User: How can a small helical binder cover a site where greasy side chains lie among charged residues and backbone groups that need polar partners? The target is an FRG domain-containing protein from Bacillota.

Target sequence: METVIDKIVYDTVKSLGDFFKQLPSLDVKIKENIFYRGQSNTKYKLTPSVFRNSNLKNENKIYSDIMTECSQEFEDVKLHNEILSKMQHYGVQTRLLDVTVNALVALYFACEGNKNEDGAVFVIKSKDSEIKQYDSDVISILSSLPRFKVDEKKEIKKLAEKAKCKIDKIVPPKVSSIDREIAEFNSDPLIKRLLHEIKKEKPAFEDIINPCDLLNNYFFTPRKNNARIIRQSGAFMIFGLGNEEFEVEEYAERDSDKSYKIIIGRDYKETIIKQLSVCGISKATLHPELYKVAEYIKEKYNN

Starting binder: MSLKEVKRQLREAETKREVQDIFADVLQDNPDLRKTPKQVRAVVNAVYAIFDGAATLDQQKQAVKDYAEALA

Predicted complex (target, then binder):
Amino acid sequence: METVIDKIVYDTVKSLGDFFKQLPSLDVKIKENIFYRGQSNTKYKLTPSVFRNSNLKNENKIYSDIMTECSQEFEDVKLHNEILSKMQHYGVQTRLLDVTVNALVALYFACEGNKNEDGAVFVIKSKDSEIKQYDSDVISILSSLPRFKVDEKKEIKKLAEKAKCKIDKIVPPKVSSIDREIAEFNSDPLIKRLLHEIKKEKPAFEDIINPCDLLNNYFFTPRKNNARIIRQSGAFMIFGLGNEEFEVEEYAERDSDKSYKIIIGRDYKETIIKQLSVCGISKATLHPELYKVAEYIKEKYNN
Amino acid sequence: MSLKEVKRQLREAETKREVQDIFADVLQDNPDLRKTPKQVRAVVNAVYAIFDGAATLDQQKQAVKDYAEALA
Repeated sequence: METVIDKIVYDTVKSLGDFFKQLPSLDVKIKENIFYRGQSNTKYKLTPSVFRNSNLKNENKIYSDIMTECSQEFEDVKLHNEILSKMQHYGVQTRLLDVTVNALVALYFACEGNKNEDGAVFVIKSKDSEIKQYDSDVISILSSLPRFKVDEKKEIKKLAEKAKCKIDKIVPPKVSSIDREIAEFNSDPLIKRLLHEIKKEKPAFEDIINPCDLLNNYFFTPRKNNARIIRQSGAFMIFGLGNEEFEVEEYAERDSDKSYKIIIGRDYKETIIKQLSVCGISKATLHPELYKVAEYIKEKYNN
Repeated sequence: MSLKEVKRQLREAETKREVQDIFADVLQDNPDLRKTPKQVRAVVNAVYAIFDGAATLDQQKQAVKDYAEALA
């Protein structure tokens, strides 16, 4: 029994009750932050759309085409992460991956669509250091990457990896030696171009890009400037240059620090959606028209 | 699981994980959630008590107990 718990192999979820058995505990004293993502086919990977089907080579072209064809839509958008968020809402490929802090929202999306496939809810464990404010420097840095061509991004990655390798070899870690390596990284002409792009949103940005930040993925909650973000408890994972896929364990102890997936049985998706609707999670609740949300709530509680 | 058994398990539960698992058992035993308005309010309260990071162990126990009582 204990060994099964240490390397958990869970049955396919067939009901809301089954799902609750596989969720991590939500103890106030647990320091890890948890995000969820529902996908209607368990075979889909945790990758932003821009990394799929070789689209990464086109990231800059897609960005430039949108700015050329739809410039008026973005005139009032200052923060680069909000440009990407708006692009994503229009269905344009970005390096953002939608996540939620609400497991029931994720479960709904795992059940919506692909009726002949098992769904998945990914339980994504994060550290405090991986969670950033929407207006933090790290988010500004990573959200500026679409402004660079694929070969330029490959070179930025190489420069960041080289600098990280040098920094990792500093033992014991001395602040002055680390600062020198960071300063050298920021002196490269290509990194100076990245600094220039960042300064378009933050004119007073200091010439201090940490090369390690470019190689990581980060979570952030966007500004709550629309009802959809609020209703879905939405957040983003933004991908740096290090990995194109967020990897999870097929099986993990649910309260460990490991990310894992919960398999949703295809034959039970409709049953689970009915259960979620009782709990206030439905198509009406998650879509943007406020009057539909109000009508759903009235019907739910006026029986 | 009987109301008596749910109450016994809740009294013995020492962690939020245990309360979550007890609630999951009640949900597994009662998959049709479309019942009386009282039962719907109780299940919704229990669900959101489990997800509320500020809810204490005792608050979660009470919400699950209330749902089990509403089913009886």

Reply: It has to bury the nonpolar surface while compensating polar groups for the water they lose. All structures and binding effects discussed here are computed predictions, and none has been measured.

User: What does V40L do in the binder's third helix?

Reply: It gives a predicted loss. Binder Val40 rests against target Val278, whereas the leucine meets target Phe20 in a different binding orientation. The longer side chain may not fit the original arrangement.

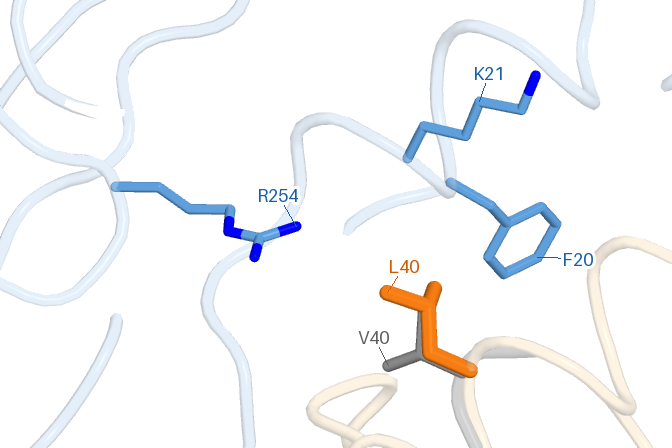
V40L with the old binder laid onto the new pose, showing the old side chain in gray, the new in orange, and target Phe20, Lys21 and Arg254 in blue. In every panel, a dashed line is a polar contact in that particular model; the discussion ignores those that don't recur across predictions.

User: And P31N, in the loop after the second helix?

Reply: The predicted loss is large. Binder Pro31 hydrogen-bonds through its backbone to target Gln275, and asparagine also bonds to that residue. Other contacts shift, with binder Leu33 trading target Val278 for Lys274. Proline's rigidity may help hold the loop in shape.

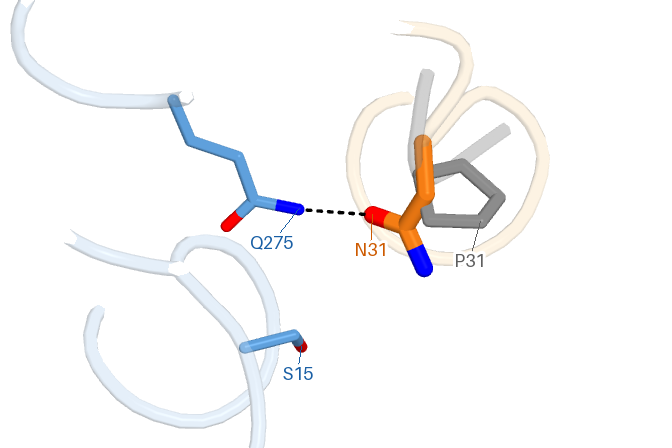
P31N beside target Ser15 and Gln275.

User: How does D21Y fare in the second helix?

Reply: This mutant shows a large predicted loss. Binder Asp21 forms a salt bridge with target Arg254 and a backbone hydrogen bond with target Lys21. With tyrosine, the binder cannot be placed reliably, perhaps because the charge is gone or the ring is too bulky.

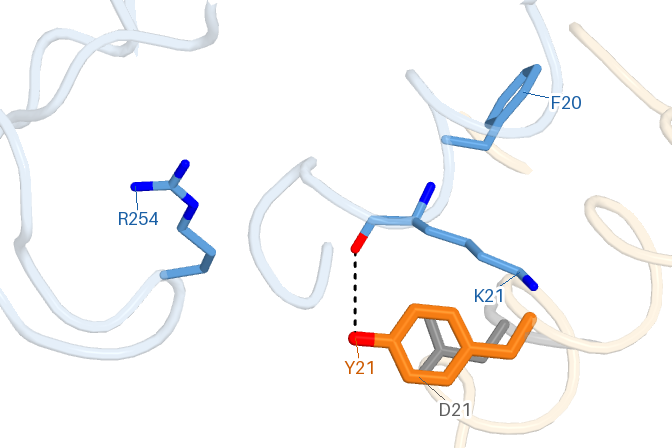
D21Y with target Phe20, Lys21 and Arg254.

User: What about Q28Y, farther along that helix?

Reply: A loss is predicted. Binder Gln28 lies against target Gly17 and hydrogen-bonds to target Asp18. Tyrosine leans on Asp18 without that bond, and binder Gln20 and Asp21 each lose a hydrogen bond too. An amide seems to suit this polar spot better than a large ring.

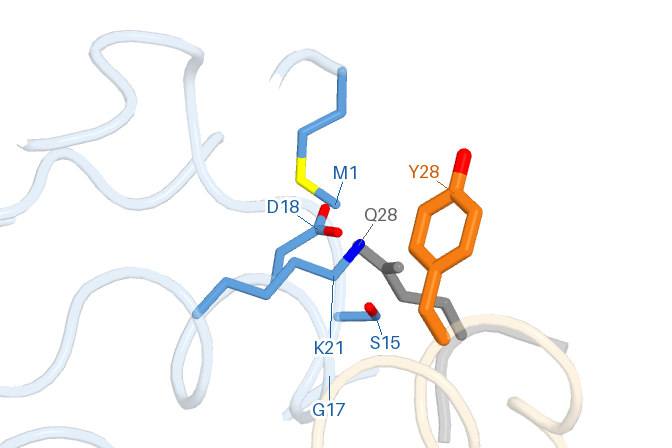
Q28Y near target Ser15, Gly17, Asp18 and Lys21.

User: What happens with R17Y, also in the second helix?

Reply: Predicted binding is essentially unchanged, so the mutation is not kept. Binder Arg17 forms salt bridges with target Glu253 and Asp255 but sits near the like charge of target Arg254. Tyrosine gives up the bridges, hydrogen-bonds to Arg254 and adds contact with target Pro24 and Ser25, while binder Gln20 loses its bonds to the target backbone. These changes may roughly cancel.

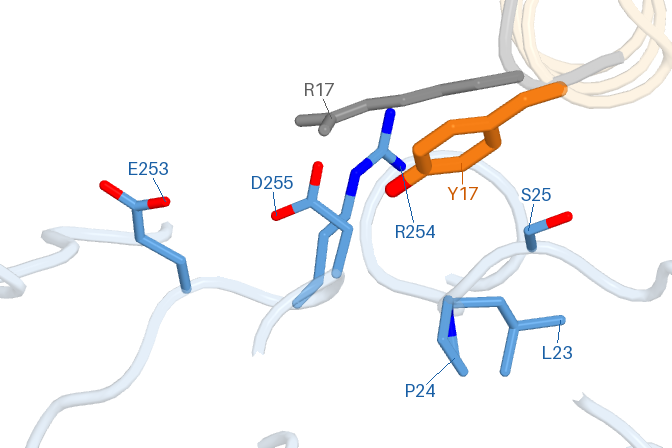
R17Y among target Pro24, Ser25, Glu253, Arg254 and Asp255.

User: And V47S, in the third helix?

Reply: It brings a large predicted loss. Binder Val47 is part of a nonpolar cluster around target Phe20, and the serine mutant has no dependable binding mode. A small hydroxyl group is probably a poor cover for an aromatic ring.

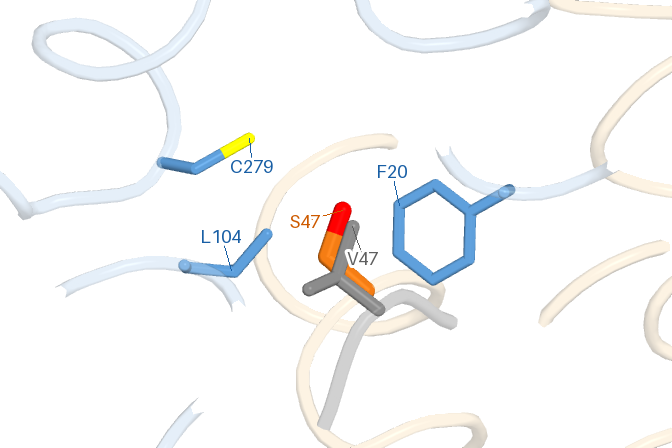
V47S with target Phe20, Leu104 and Cys279.

User: What does A54E do in the loop after that helix?

Reply: The result is a large predicted loss. Binder Ala54 only grazes target Val28. Glutamate finds no lasting partner, and the binder sits differently. The contacts do not explain so large an effect.

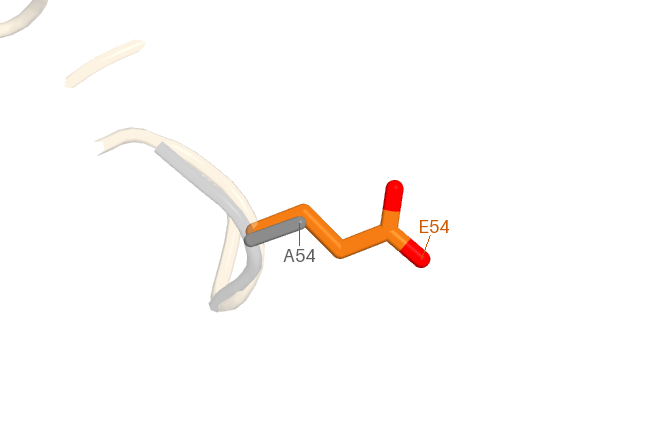
A54E, with the old binder laid onto the new pose.

User: How about Q20K, in the second helix?

Reply: Predicted binding suffers a large loss. Binder Gln20 hydrogen-bonds to the backbone of target Phe20 and Leu23, and with lysine the binder's placement becomes uncertain. An amide can both donate and accept hydrogen bonds, whereas lysine only donates and carries a charge that may be costly to bury.

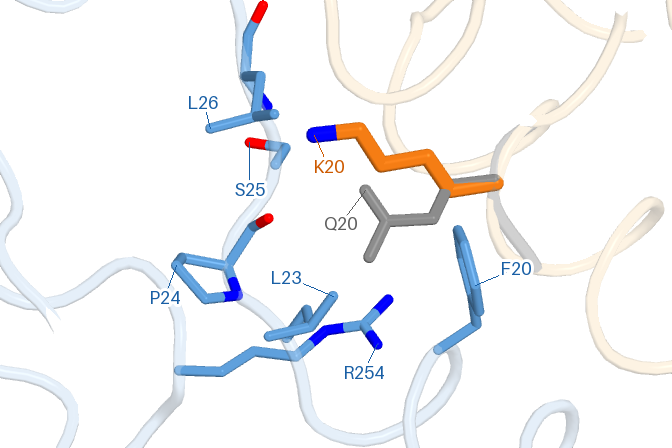
Q20K laid onto the earlier design's pose, with target Phe20, Leu23, Pro24 and Ser25.

User: What follows from L27D, on the same helix?

Reply: A large loss is predicted. Binder Leu27 nestles against target Leu16, Gly17 and Phe20, but no convincing complex emerges with aspartate. A carboxylate there would probably shed water with little in return.

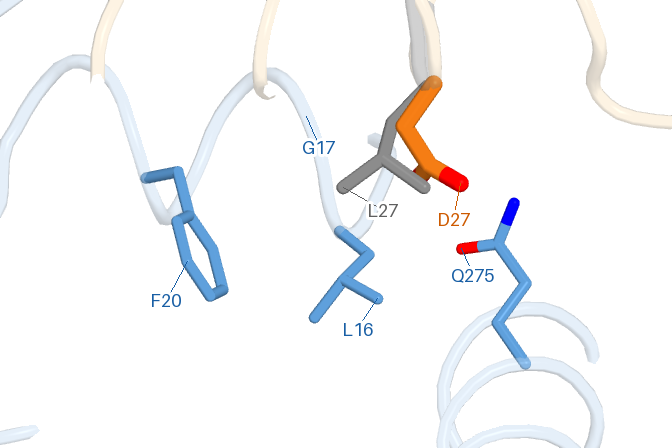
L27D beside target Leu16, Gly17 and Phe20.

User: And R17K?

Reply: It comes out as a predicted loss, so the starting binder remains the working design. Lysine keeps the charge, yet the bridges to target Glu253 and Asp255 vanish, no stable contact replaces them, and the binder shifts. Since neutral tyrosine is tolerated, a broad, flat end group may matter more here than charge alone.

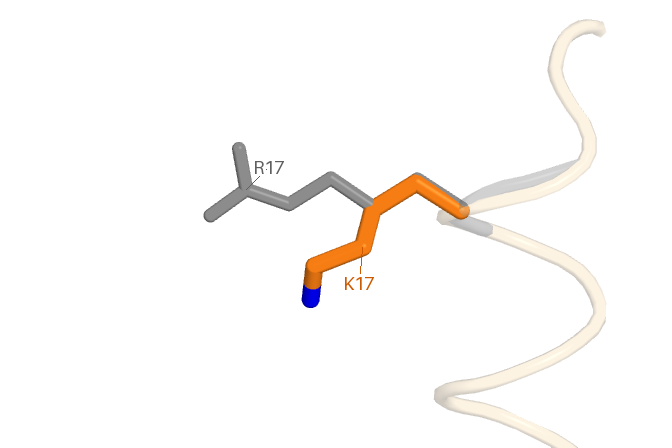
R17K, with the old binder laid onto the new pose.

User: What does V44R do in the third helix?

Reply: It gives a predicted gain and enters the working design. Binder Val44 scarcely reaches target Val278 and Cys279, while arginine lies against both and hydrogen-bonds to the backbone of Val278. That reach apparently outweighs losses elsewhere, including the bond from binder Tyr48 to the backbone of target Cys279.

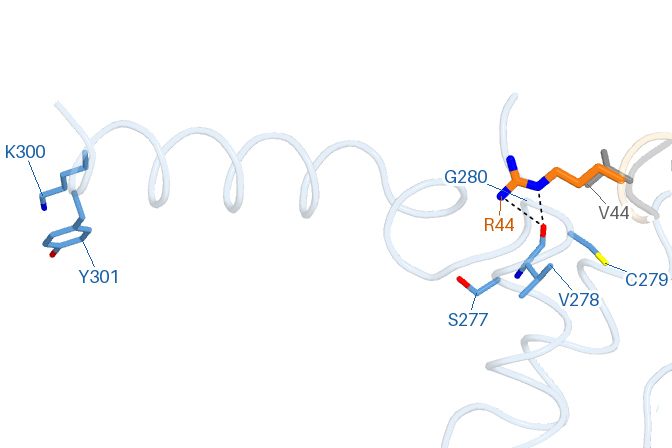
V44R with target Ser277, Val278, Cys279 and Gly280.

User: How does Q28N fare on top of that?

Reply: A gain is predicted, making V44R/Q28N the working design. Asparagine keeps glutamine's contact with target Gly17 and its bond to Asp18, lets go of Lys21, and adds a hydrogen bond to target Ser15. Taken with the tyrosine mutant, this suggests that a compact amide fits these polar partners well.

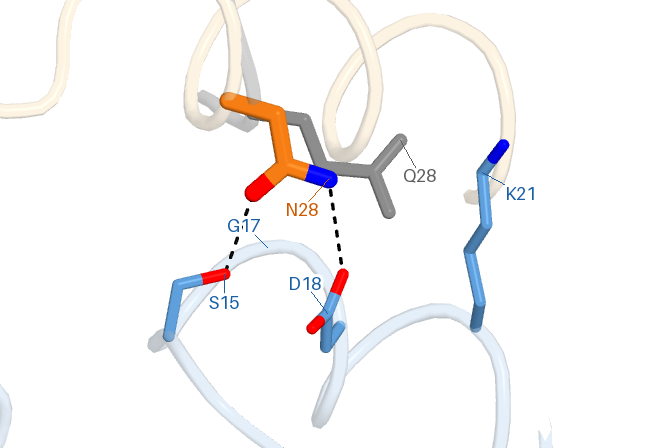
Q28N near target Ser15, Gly17, Asp18 and Lys21.

User: What about R34A/F51L, changing a loop residue and a third-helix residue together?

Reply: The pair yields a predicted gain, and both are carried forward. Binder position 34 only brushes target Val278, as either arginine or alanine. Binder Leu51 keeps phenylalanine's contacts with target Phe20 and Leu104 but drops Leu23 and Ala103. The contacts offer no clear explanation, and neither mutation can be credited alone.

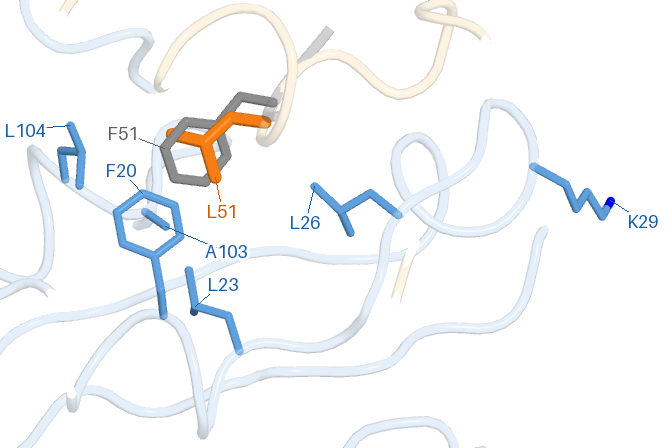
F51L with target Phe20, Leu23, Ala103 and Leu104.

User: And D52N, just past the third helix?

Reply: Predicted binding holds about level, and the working design keeps Asp52. That aspartate skims target Lys31, while asparagine skims target Leu26. With so little contact, the charge seems to matter little.

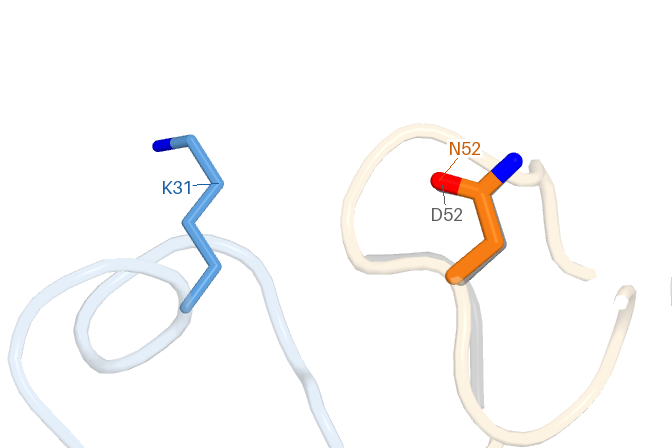
D52N beside target Lys31.

User: Which design ranks highest overall?

Reply: The one carrying Q28N/R34A/V44R/F51L, with a large predicted gain over the start and a confidently modelled interface.

Its sequence: MSLKEVKRQLREAETKREVQDIFADVLNDNPDLAKTPKQVRAVRNAVYAILDGAATLDQQKQAVKDYAEALA

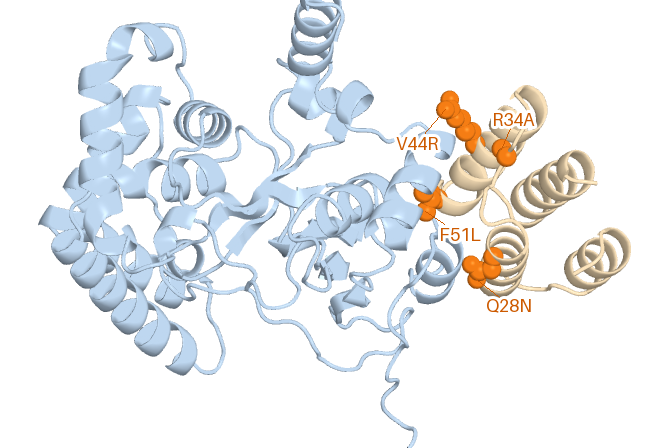
The whole final complex, with the target pale blue, the binder pale orange, and side chains that differ from the start as orange spheres.

User: So what does this target want from a binder?

Reply: The predictions favor a nonpolar cover for target Phe20, supplied by binder Phe23, Leu27, Val47, Ile50 and Leu51. Around it, they favor polar side chains of suitable reach: binder Gln20 for the backbone of target Phe20 and Leu23, binder Asn28 for target Ser15 and Asp18, and binder Arg44 for the backbone of target Val278. Acidic binder residues 21 and 25 pair with target Arg254 and Lys21. Binder position 17 accepts arginine or tyrosine, and proline is preferred to asparagine at 31.

On the binder, the predictions argue against polar or charged replacements at 27 and 47, lysine at 17 or 20, tyrosine at 21 or 28, leucine at 40 and glutamate at 54.